Mutating a minibinder against a bacterial peroxiredoxin

The target is a bacterial thioredoxin-dependent peroxiredoxin.

Target sequence: MGKKLKPVELGRKVSDFTLEGSGGGTVSLSDYIGKKVIIFFYPKDMTTACTQEACDFRDATEKLSAHNTVIIGISTDDVARHERFIAKYDLPYVLLADPNNQVCEQFGVWQLKKLYGREYMGIVRSTFLINEKGVLIEEWRNIRVKGHVDTVLAAIEAAAKPKSKK

Starting binder sequence: MVTFEDAYRLLKEAARRRDKALAYEALRKTVRVAKREGDKRGRRAALVLINYGPPEHAQRMVERFKKRLSPSYREFLELAQEVLAQ

Modelled complex:
């Protein structure tokens, strides 16, 4: 029987979760309080589109760090596969294993998909931005990889600039 | 032009002040140096420390390849780990 986590809601604090991660041990969302967090959900390690997406996030890591922002990747692959993906493509951020799709369901990204007339449950490629207090402030669902990381970076750069009322 | 020496000087200041923000800045400077010099291992190590939010996770990831880095770069990363773990 799977635990039901409270579904995420834009503008609300995200309920904490804990998953096994690359590098060993467990990672909880609450470990990141005080930092902005990008979470990107992707279907499967080492596939063409997922690799391009992961590399695009890798290449943006320096700029994101200037805005107090870290990256987490989540798929249903196990930690051993995540570590091979990291090693092959020099990914500098943690990949979390959600083999029971519990966190994927919490974020609403575990959905019925169709391929060549076959139906299956899988991850809809999506990205979420969580602020320093654990509040979900942006979501991008069912994205295409081309141009996506640039869009995310622009949103973070815009959110980082205080607006003067005077 | 930023040098490794510049980044290390900034990290030593970060350590004296117990200033994590300065330590992250020093790490970002070393990413630029490593990229310019084609040092893929050094670049990866610095990016791991920047991006692995929990310091203990970052430490575990860096330990796997730290021995393949130059002694001075290892020293730099170890000091950065100390500052970030505070």
């Amino acid at each position: 029987m799977g635990k039901k986590l409270k579904p995420v809601e834009l503008g609300r604090k995200v309920s904490d979760f804990t998953l096994e991660g690359s590098g060993g041990g467990t990672v909880s969302l609450s470990d990141y309080i005080g930092k902005k967090v990008i979470i990107f959900f992707y279907p499967k390690d080492m596939t063409t589109a997922c690799t391009q997406e992961a590399c695009d996030f890798r290449d943006a890591t320096e700029k994101l760090s200037a805005h107090n922002t870290v990256i987490i990747g989540i798929s249903t692959d196990d930690v051993a596969r995540h570590e091979r993906f990291i090693a092959k493509y020099d990914l500098p951020y943690v990949l979390l294993a959600d083999p029971n799709n519990q966190v994927c369901e919490q974020f609403g990204v575990w959905q019925l998909k169709k391929l060549y007339g076959r139906e299956y449950m899988g991850i809809v490629r999506s990205t979420f931005l969580i602020n320093e207090k654990g509040v979900l402030i942006e979501e991008w669902r069912n994205i295409r990889v081309k141009g996506h990381v640039d869009t995310v970076l622009a949103a973070i750069e815009a959110a980082a600039k205080p607006k003067s009322k005077k | 032009m930023v040098t490794f020496e510049d980044a290390y000087r900034l990290l030593k200041e970060a350590a004296r002040r117990r200033d994590k923000a300065l330590a992250y800045e020093a790490l970002r400077k070393t990413v630029r140096v490593a990229k310019r010099e084609g040092d893929k291992r050094g670049r990866r190590a610095a990016l791991v420390l920047i991006n692995y939010g929990p310091p203990e996770h970052a430490q575990r990831m860096v330990e796997r390849f730290k021995k393949r880095l130059s002694p001075s770069y290892r020293e730099f990363l170890e000091l950065a780990q100390e500052v970030l773990a505070q």

All structures here are computed rather than measured, as is every verdict on whether a mutation helps, harms or preserves binding.

1. The first trial changes binder Pro54 to Tyr and Arg60 to Gln. Pro54, in a loop, rests against target Asp31 and Tyr32, while Arg60, in helix 4, hydrogen-bonds to the backbone of target Gly23 and Gly24. The resulting complex is predicted to be looser than with the starting design, which remains the current lead. No reliable binding geometry emerges. Glutamine may fall short of the glycines, or tyrosine may fit the loop poorly.

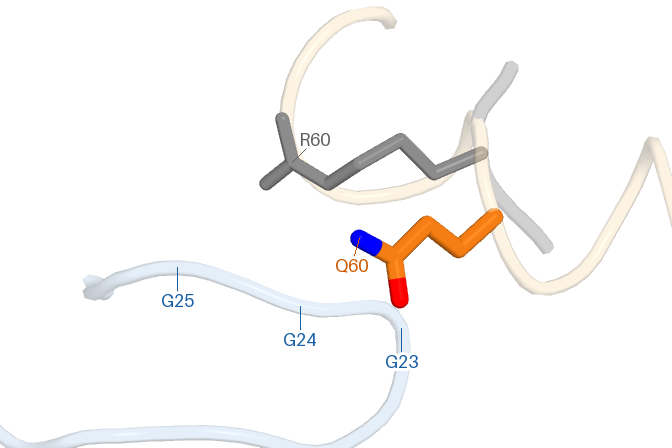
Arg60 to Gln near target Gly23, Gly24 and Gly25, with the old side chain gray, the new one orange and target residues blue. Only one of the repeated predictions is pictured each time, with dashes for its possible hydrogen bonds; some don't hold up in repeat predictions, and the text doesn't count them.

2. This trial combines Arg28 to Phe, Asn51 to Ser, Tyr52 to Ile and Met61 to Gly. Arg28 touches target Ser65 and Ala66, and Met61 touches target Gly23. In helix 3, Asn51 and Tyr52 hydrogen-bond to the backbone of target Ile71 and Tyr93, respectively. This form is expected to grip far less tightly, and its placement is uncertain. Losing several polar anchors together is a plausible cause.

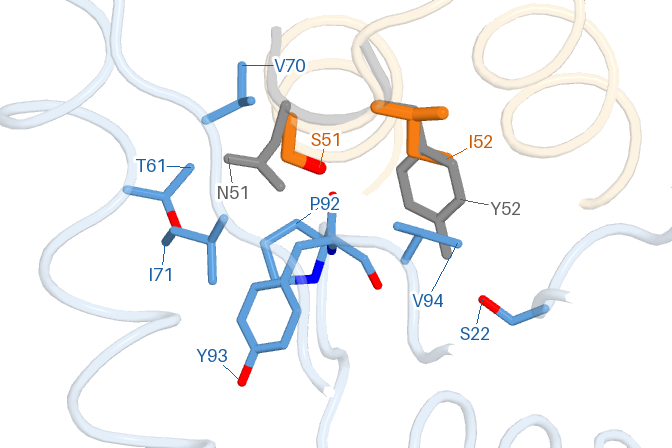
Asn51 to Ser and Tyr52 to Ile, overlaid on the earlier pose near target Ser22, Ile71 and Tyr93.

3. Met61, which lies against target Gly23, changes to Arg. The mutation is predicted to leave binding about the same and is not kept. Arginine forms a salt bridge with target Glu83 and touches Ile86, but the cost of stripping water from these charges may cancel the gain.

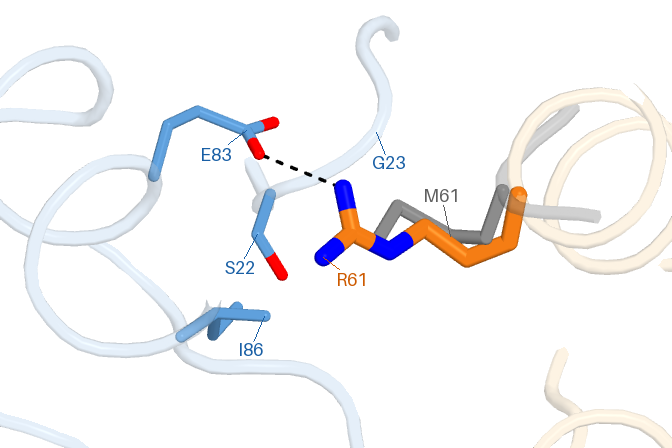
Met61 to Arg, with target Gly23, Glu83 and Ile86.

4. His57 changes to Ser in helix 4. The histidine hydrogen-bonds to the backbone of target Gly24 and Thr26 and leans on Val27. Carrying serine, the binder is impaired in predicted binding and has no dependable docked position. Serine is probably too small to fill the space against this target strand.

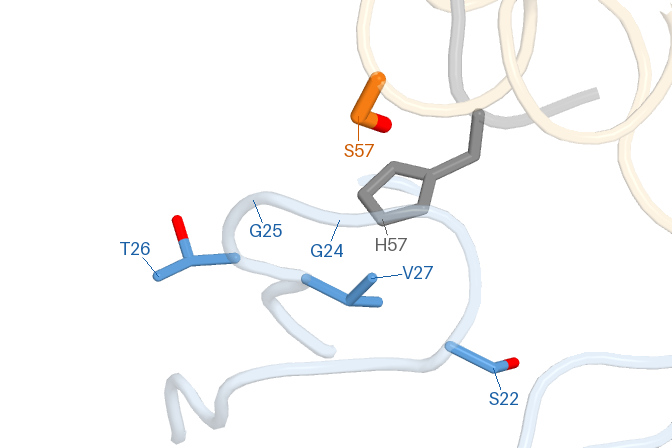
His57 to Ser, overlaid on the earlier pose beside target Gly24, Thr26 and Val27.

5. Arg41 changes to Gln and Phe65 to Tyr. Neither original residue holds a lasting contact with the target. The complex is likely no different in strength from the current lead, which stays. Gln41 remains free and Tyr65 only grazes target Ile86, consistent with both lying at the rim of the interface.

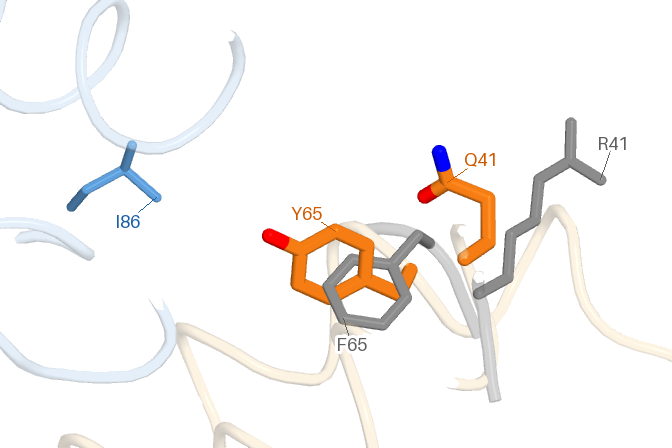
Phe65 to Tyr and Arg41 to Gln, with target Ile86.

6. Arg28 changes to Gln in helix 2. The arginine hydrogen-bonds to the backbone of target Ser65 and lies against Ser65 and Ala66. The Gln28 form is predicted to grip about as tightly and is not adopted. Glutamine gives up the packing but preserves the hydrogen bond, suggesting that positive charge is dispensable here.

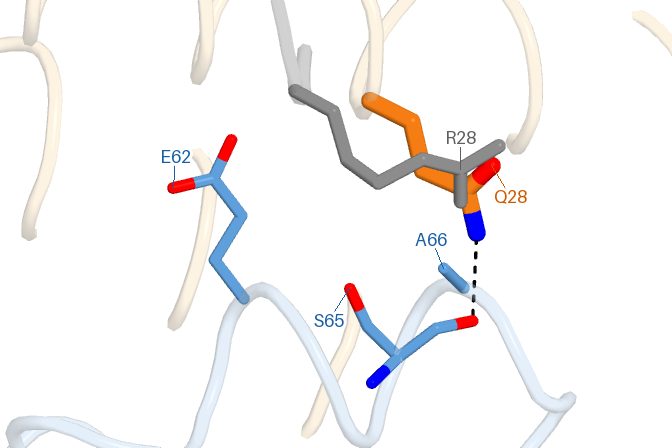
Arg28 to Gln, with target Glu62, Ser65 and Ala66.

7. Arg41 to Gln and Phe65 to Tyr return, joined by Thr30 to Gly and Arg43 to Met. Of the old residues, only Arg43 reaches the target, brushing Asp59. The set is predicted to strengthen binding and becomes the current lead. Gln41 now skims target Asp90, while the other three make no persistent contact. Elsewhere, the backbone of binder Gly53 bonds to target Tyr32 and His57 settles against target Gly24 and Gly25, though some other contacts lapse. Given trial 5, Gly30 or Met43 probably contributes, perhaps by adjusting how the helices sit.

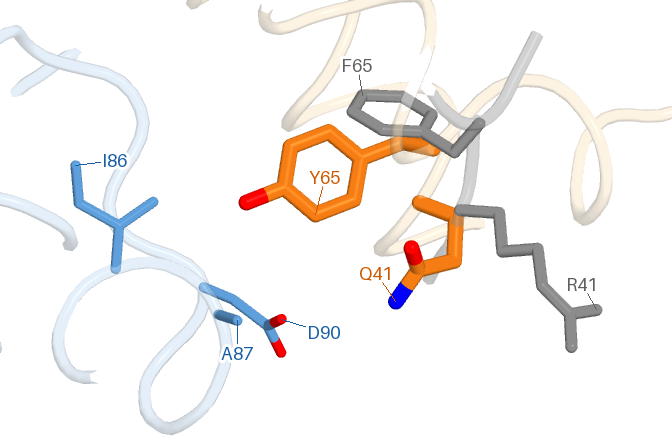
Phe65 to Tyr and Arg41 to Gln, with target Ile86, Ala87 and Asp90.

8. Val31, which presses on target Glu62 from helix 2, changes to His. With this mutation, the binder is expected to bind less well than the current lead. Histidine adds a hydrogen bond to Glu62, but the salt bridge from binder Lys35 to that glutamate disappears, as do hydrogen bonds from binder Tyr52 and Gly53. The ring seems to displace better interactions than it supplies.

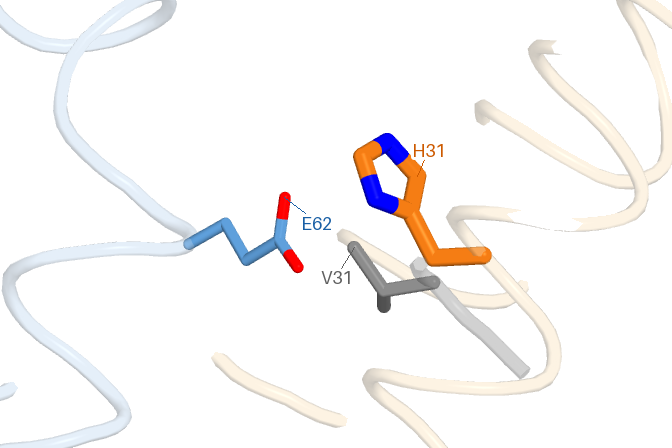
Val31 to His, with target Glu62.

9. The mutations are Val2 to Glu, Val31 to Phe, Arg32 to Glu and Val62 to Ala. Only Val31 has a stable target contact, with Glu62. The complex is likely far looser than with the current lead. Phe31 still meets target Glu62, but Glu32 puts a negative charge beside it, and the salt bridge from binder Lys35 is lost. Repulsion and crowding may both contribute.

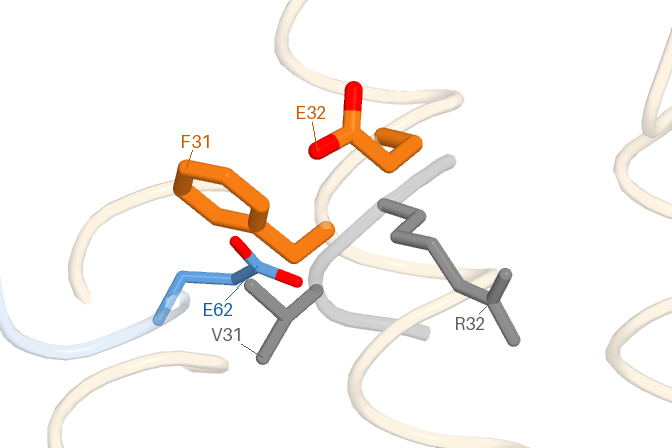
Val31 to Phe and Arg32 to Glu, with target Glu62.

10. This trial changes Arg28 to Tyr, Arg44 to Lys, Asn51 to Asp and Arg64 to Lys. Arg44 forms a salt bridge with target Asp90, and Asn51 bonds to the backbone of target Ile71. Arg28 grazes target Ser65, and Arg64 is free. This form is predicted to grip much less tightly, with no trustworthy arrangement on the target. Asp51 is one suspect, since aspartate cannot donate a hydrogen bond as asparagine does.

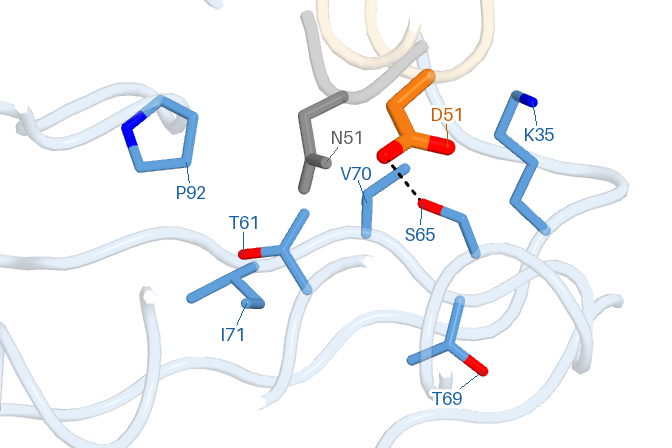
Asn51 to Asp, with target Thr61, Val70, Ile71 and Pro92.

11. Arg44 changes to Asp and Arg60 to Tyr. These arginines engage target Asp90 and the backbone of target Gly23, respectively. The computation predicts greatly weakened binding. Tyr60 finds the backbone of target Glu83, but Asp44 leaves the interface, and binder Asn51 and Tyr52 each lose a hydrogen bond. Reversing the charge opposite Asp90 may unsettle helix 3, although its effect is not isolated.

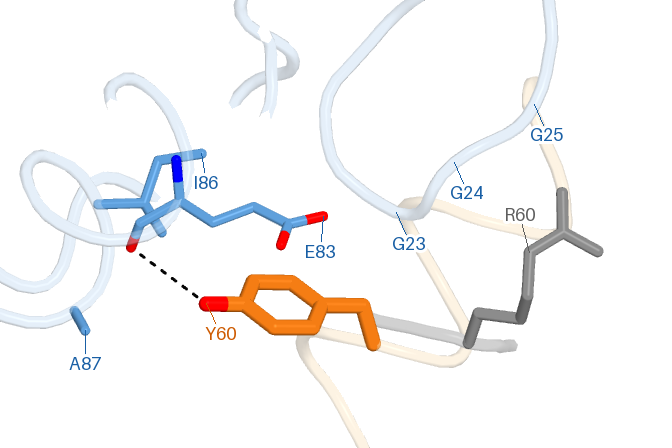
Arg60 to Tyr, with target Gly23, Glu83 and Ile86.

12. Tyr52 changes to Ile and Arg60 to Glu. Tyr52 hydrogen-bonds to target Ser22 and the Tyr93 backbone while covering Tyr93 and Val94, and Arg60 bonds to target Gly23. Carrying both, the binder is severely impaired in modelled binding. The new side chains keep the packing but none of those hydrogen bonds, though the Ile52 backbone reaches target Tyr32. Packing alone appears insufficient at this pair of positions.

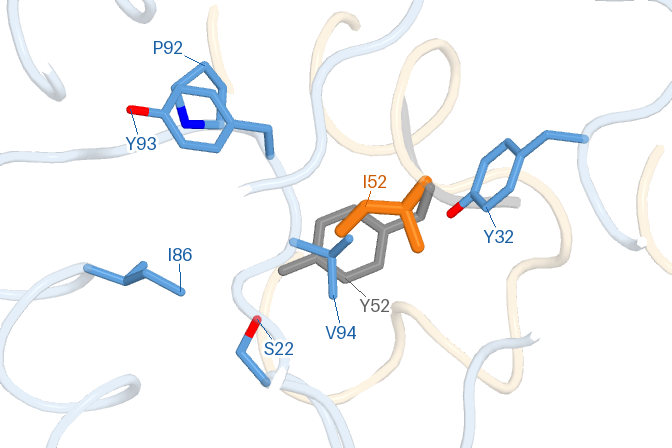
Tyr52 to Ile, with target Ser22, Tyr32, Tyr93 and Val94.

13. The mutations are Val31 to Leu, Arg32 to Lys, Tyr52 to Asp and His57 to Phe. Val31 touches target Glu62, Arg32 is free, Tyr52 covers target Tyr93 and Val94, and His57 lines target Gly24 to Thr26. The complex is likely about as tight as with the current lead, which is retained. Leu31 stays on Glu62, but the binder shifts. Asp52 pairs with target Lys35, while Phe57 moves onto target Ile86, Pro92, Tyr93 and Val94. Phenylalanine apparently takes over the tyrosine's hydrophobic role.

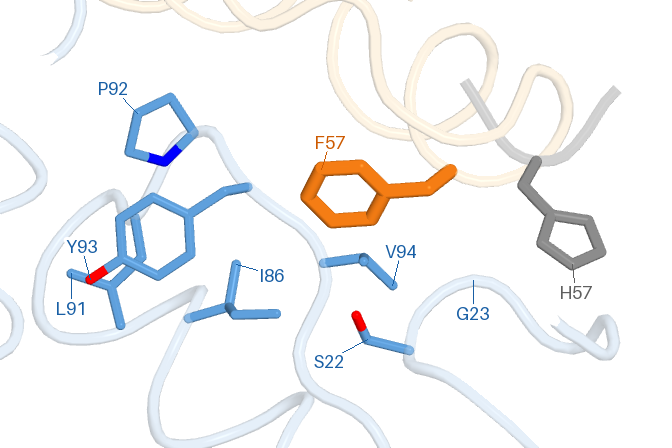
His57 to Phe, with target Ile86, Pro92, Tyr93 and Val94.

14. This trial combines Tyr24 to Leu, Val31 to Gln, Leu47 to Met and Tyr65 to Glu. Tyr24 brushes target Lys35, Val31 and Leu47 both meet target Glu62, Leu47 also touches Thr61, and Tyr65 is unengaged. This form is expected to grip far more weakly, and its position cannot be established. Flexible replacements at 31 and 47 may fit the target helix poorly, but no single cause can be assigned.

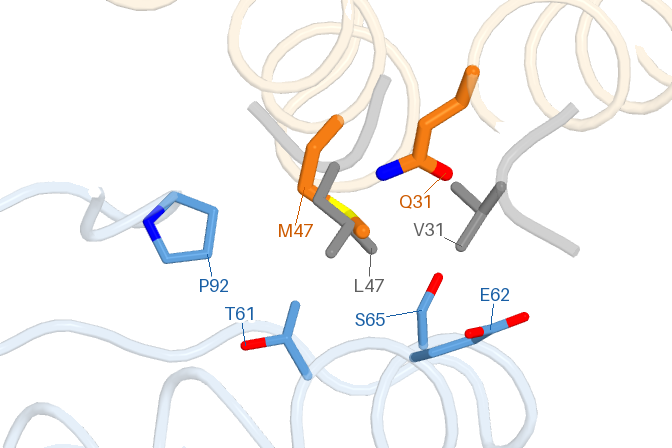
Leu47 to Met and Val31 to Gln, with target Thr61, Glu62, Ser65 and Pro92.

15. Arg32 changes to Tyr, Ile50 to Leu, Arg64 to Trp and Tyr65 to Asn. Only Ile50 touches the target, lightly, at Lys35, Ser65 and Val70. The set is predicted to weaken binding sharply. Trp64 gains target Ala87, but binder Val48 leaves target Pro92, and binder Tyr52 and Gly53 lose hydrogen bonds. Changes at the rim may have disturbed the center.

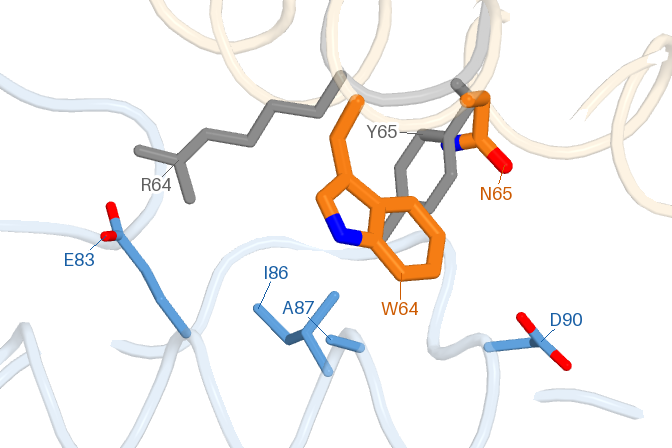
Arg64 to Trp and Tyr65 to Asn, with target Ile86, Ala87 and Asp90.

16. Ala58, a helix 4 residue with no regular target contact, changes to Gly. Carrying glycine, the binder is improved in predicted binding and becomes the current lead. Gly58 makes no contact either, although binder Tyr24 regains a hydrogen bond to target Lys35. The contacts do not clearly explain the gain.

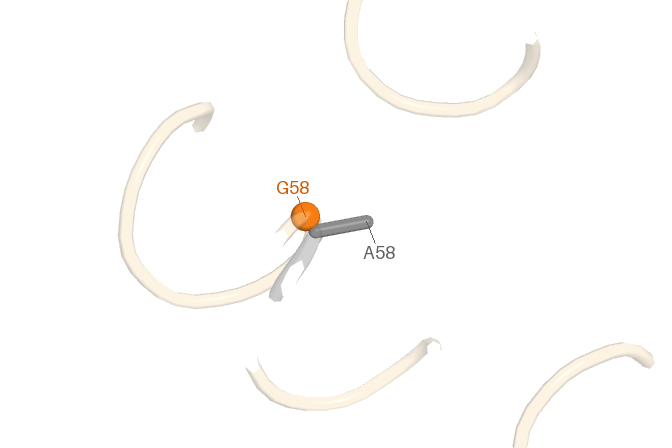
Ala58 to Gly, with no target residue near enough to be drawn.

17. Arg28, now resting on target Ser65, changes to Gln, and Pro55, an unengaged loop residue, changes to Leu. The complex is likely tighter, and this design becomes the current lead. Gln28 only skims Ser65, whereas Leu55 lies against target Asp31 and Tyr32. Binder Gln41 gains a hydrogen bond to target Asp90, and Asn51 switches its bond from target Ile71 to Ser65. The added leucine packing is the likelier cause, since Gln28 alone was neutral in an earlier background.

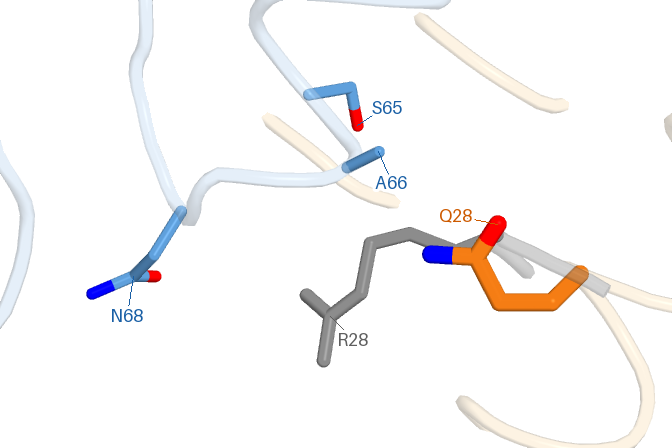
Arg28 to Gln, with target Ser65, Ala66 and Asn68.

18. Binder Lys35 and Tyr65 both change to Glu. Lys35 forms a salt bridge with target Glu62, and Tyr65 now hydrogen-bonds to target Asp90. The doubly mutated form is predicted to grip far less tightly and is set aside. Glu35 faces the like charge of Glu62, and Glu65 merely brushes target Ile86 and Leu91. New salt bridges from binder Arg64 and Arg68 apparently cannot compensate.

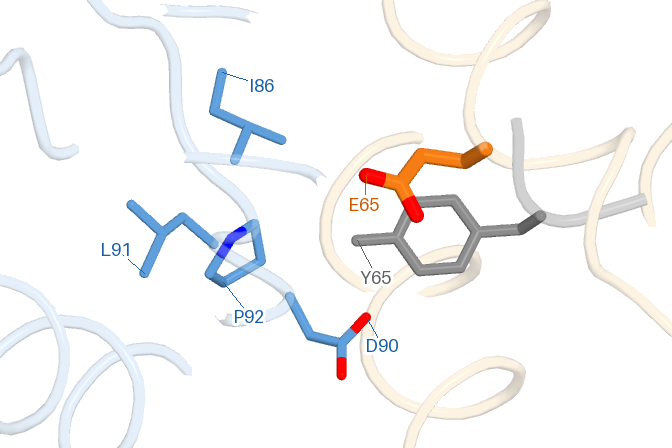
Tyr65 to Glu, with target Ile86, Asp90, Leu91 and Pro92.

The best design overall comes from trial 17 and is predicted to bind far better than the start, with a confidently modelled interface. It carries Arg28 to Gln, Thr30 to Gly, Arg41 to Gln, Arg43 to Met, Pro55 to Leu, Ala58 to Gly and Phe65 to Tyr.

Final binder sequence: MVTFEDAYRLLKEAARRRDKALAYEALQKGVRVAKREGDKQGMRAALVLINYGPLEHGQRMVERYKKRLSPSYREFLELAQEVLAQ

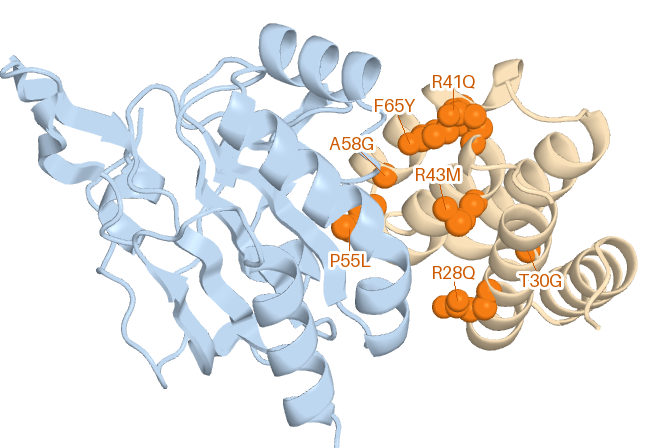
The whole final complex, with the target pale blue, the binder pale orange and side chains that differ from the start as orange spheres.

The predictions favor positive charges and hydrogen-bond donors opposite the target's acidic residues. Binder Lys35 pairs with target Glu62, and Arg44 with target Asp59 and Asp90, while binder Gln41, Arg64 and Tyr65 also engage Asp90.

Between these charged sites, they favor aliphatic side chains at binder positions 31, 47 and 48, against target Thr61, Glu62 and Pro92. Binder Asn51 and Tyr52 combine hydrogen bonding with packing around target Val70, and Tyr52 and Met61 cover target Tyr93 and Val94. Binder Leu55 adds packing on target Asp31 and Tyr32, position 57 suits a ring, and Arg60 donates hydrogen bonds to the target's Gly23 and Gly24 backbone.

The predictions disfavor histidine at binder position 31 and serine at 57. They also argue against acidic side chains near target Glu62 or Asp90, and against removing the polar groups at binder positions 51, 52 and 60 without compensation, although that evidence comes from combined mutations.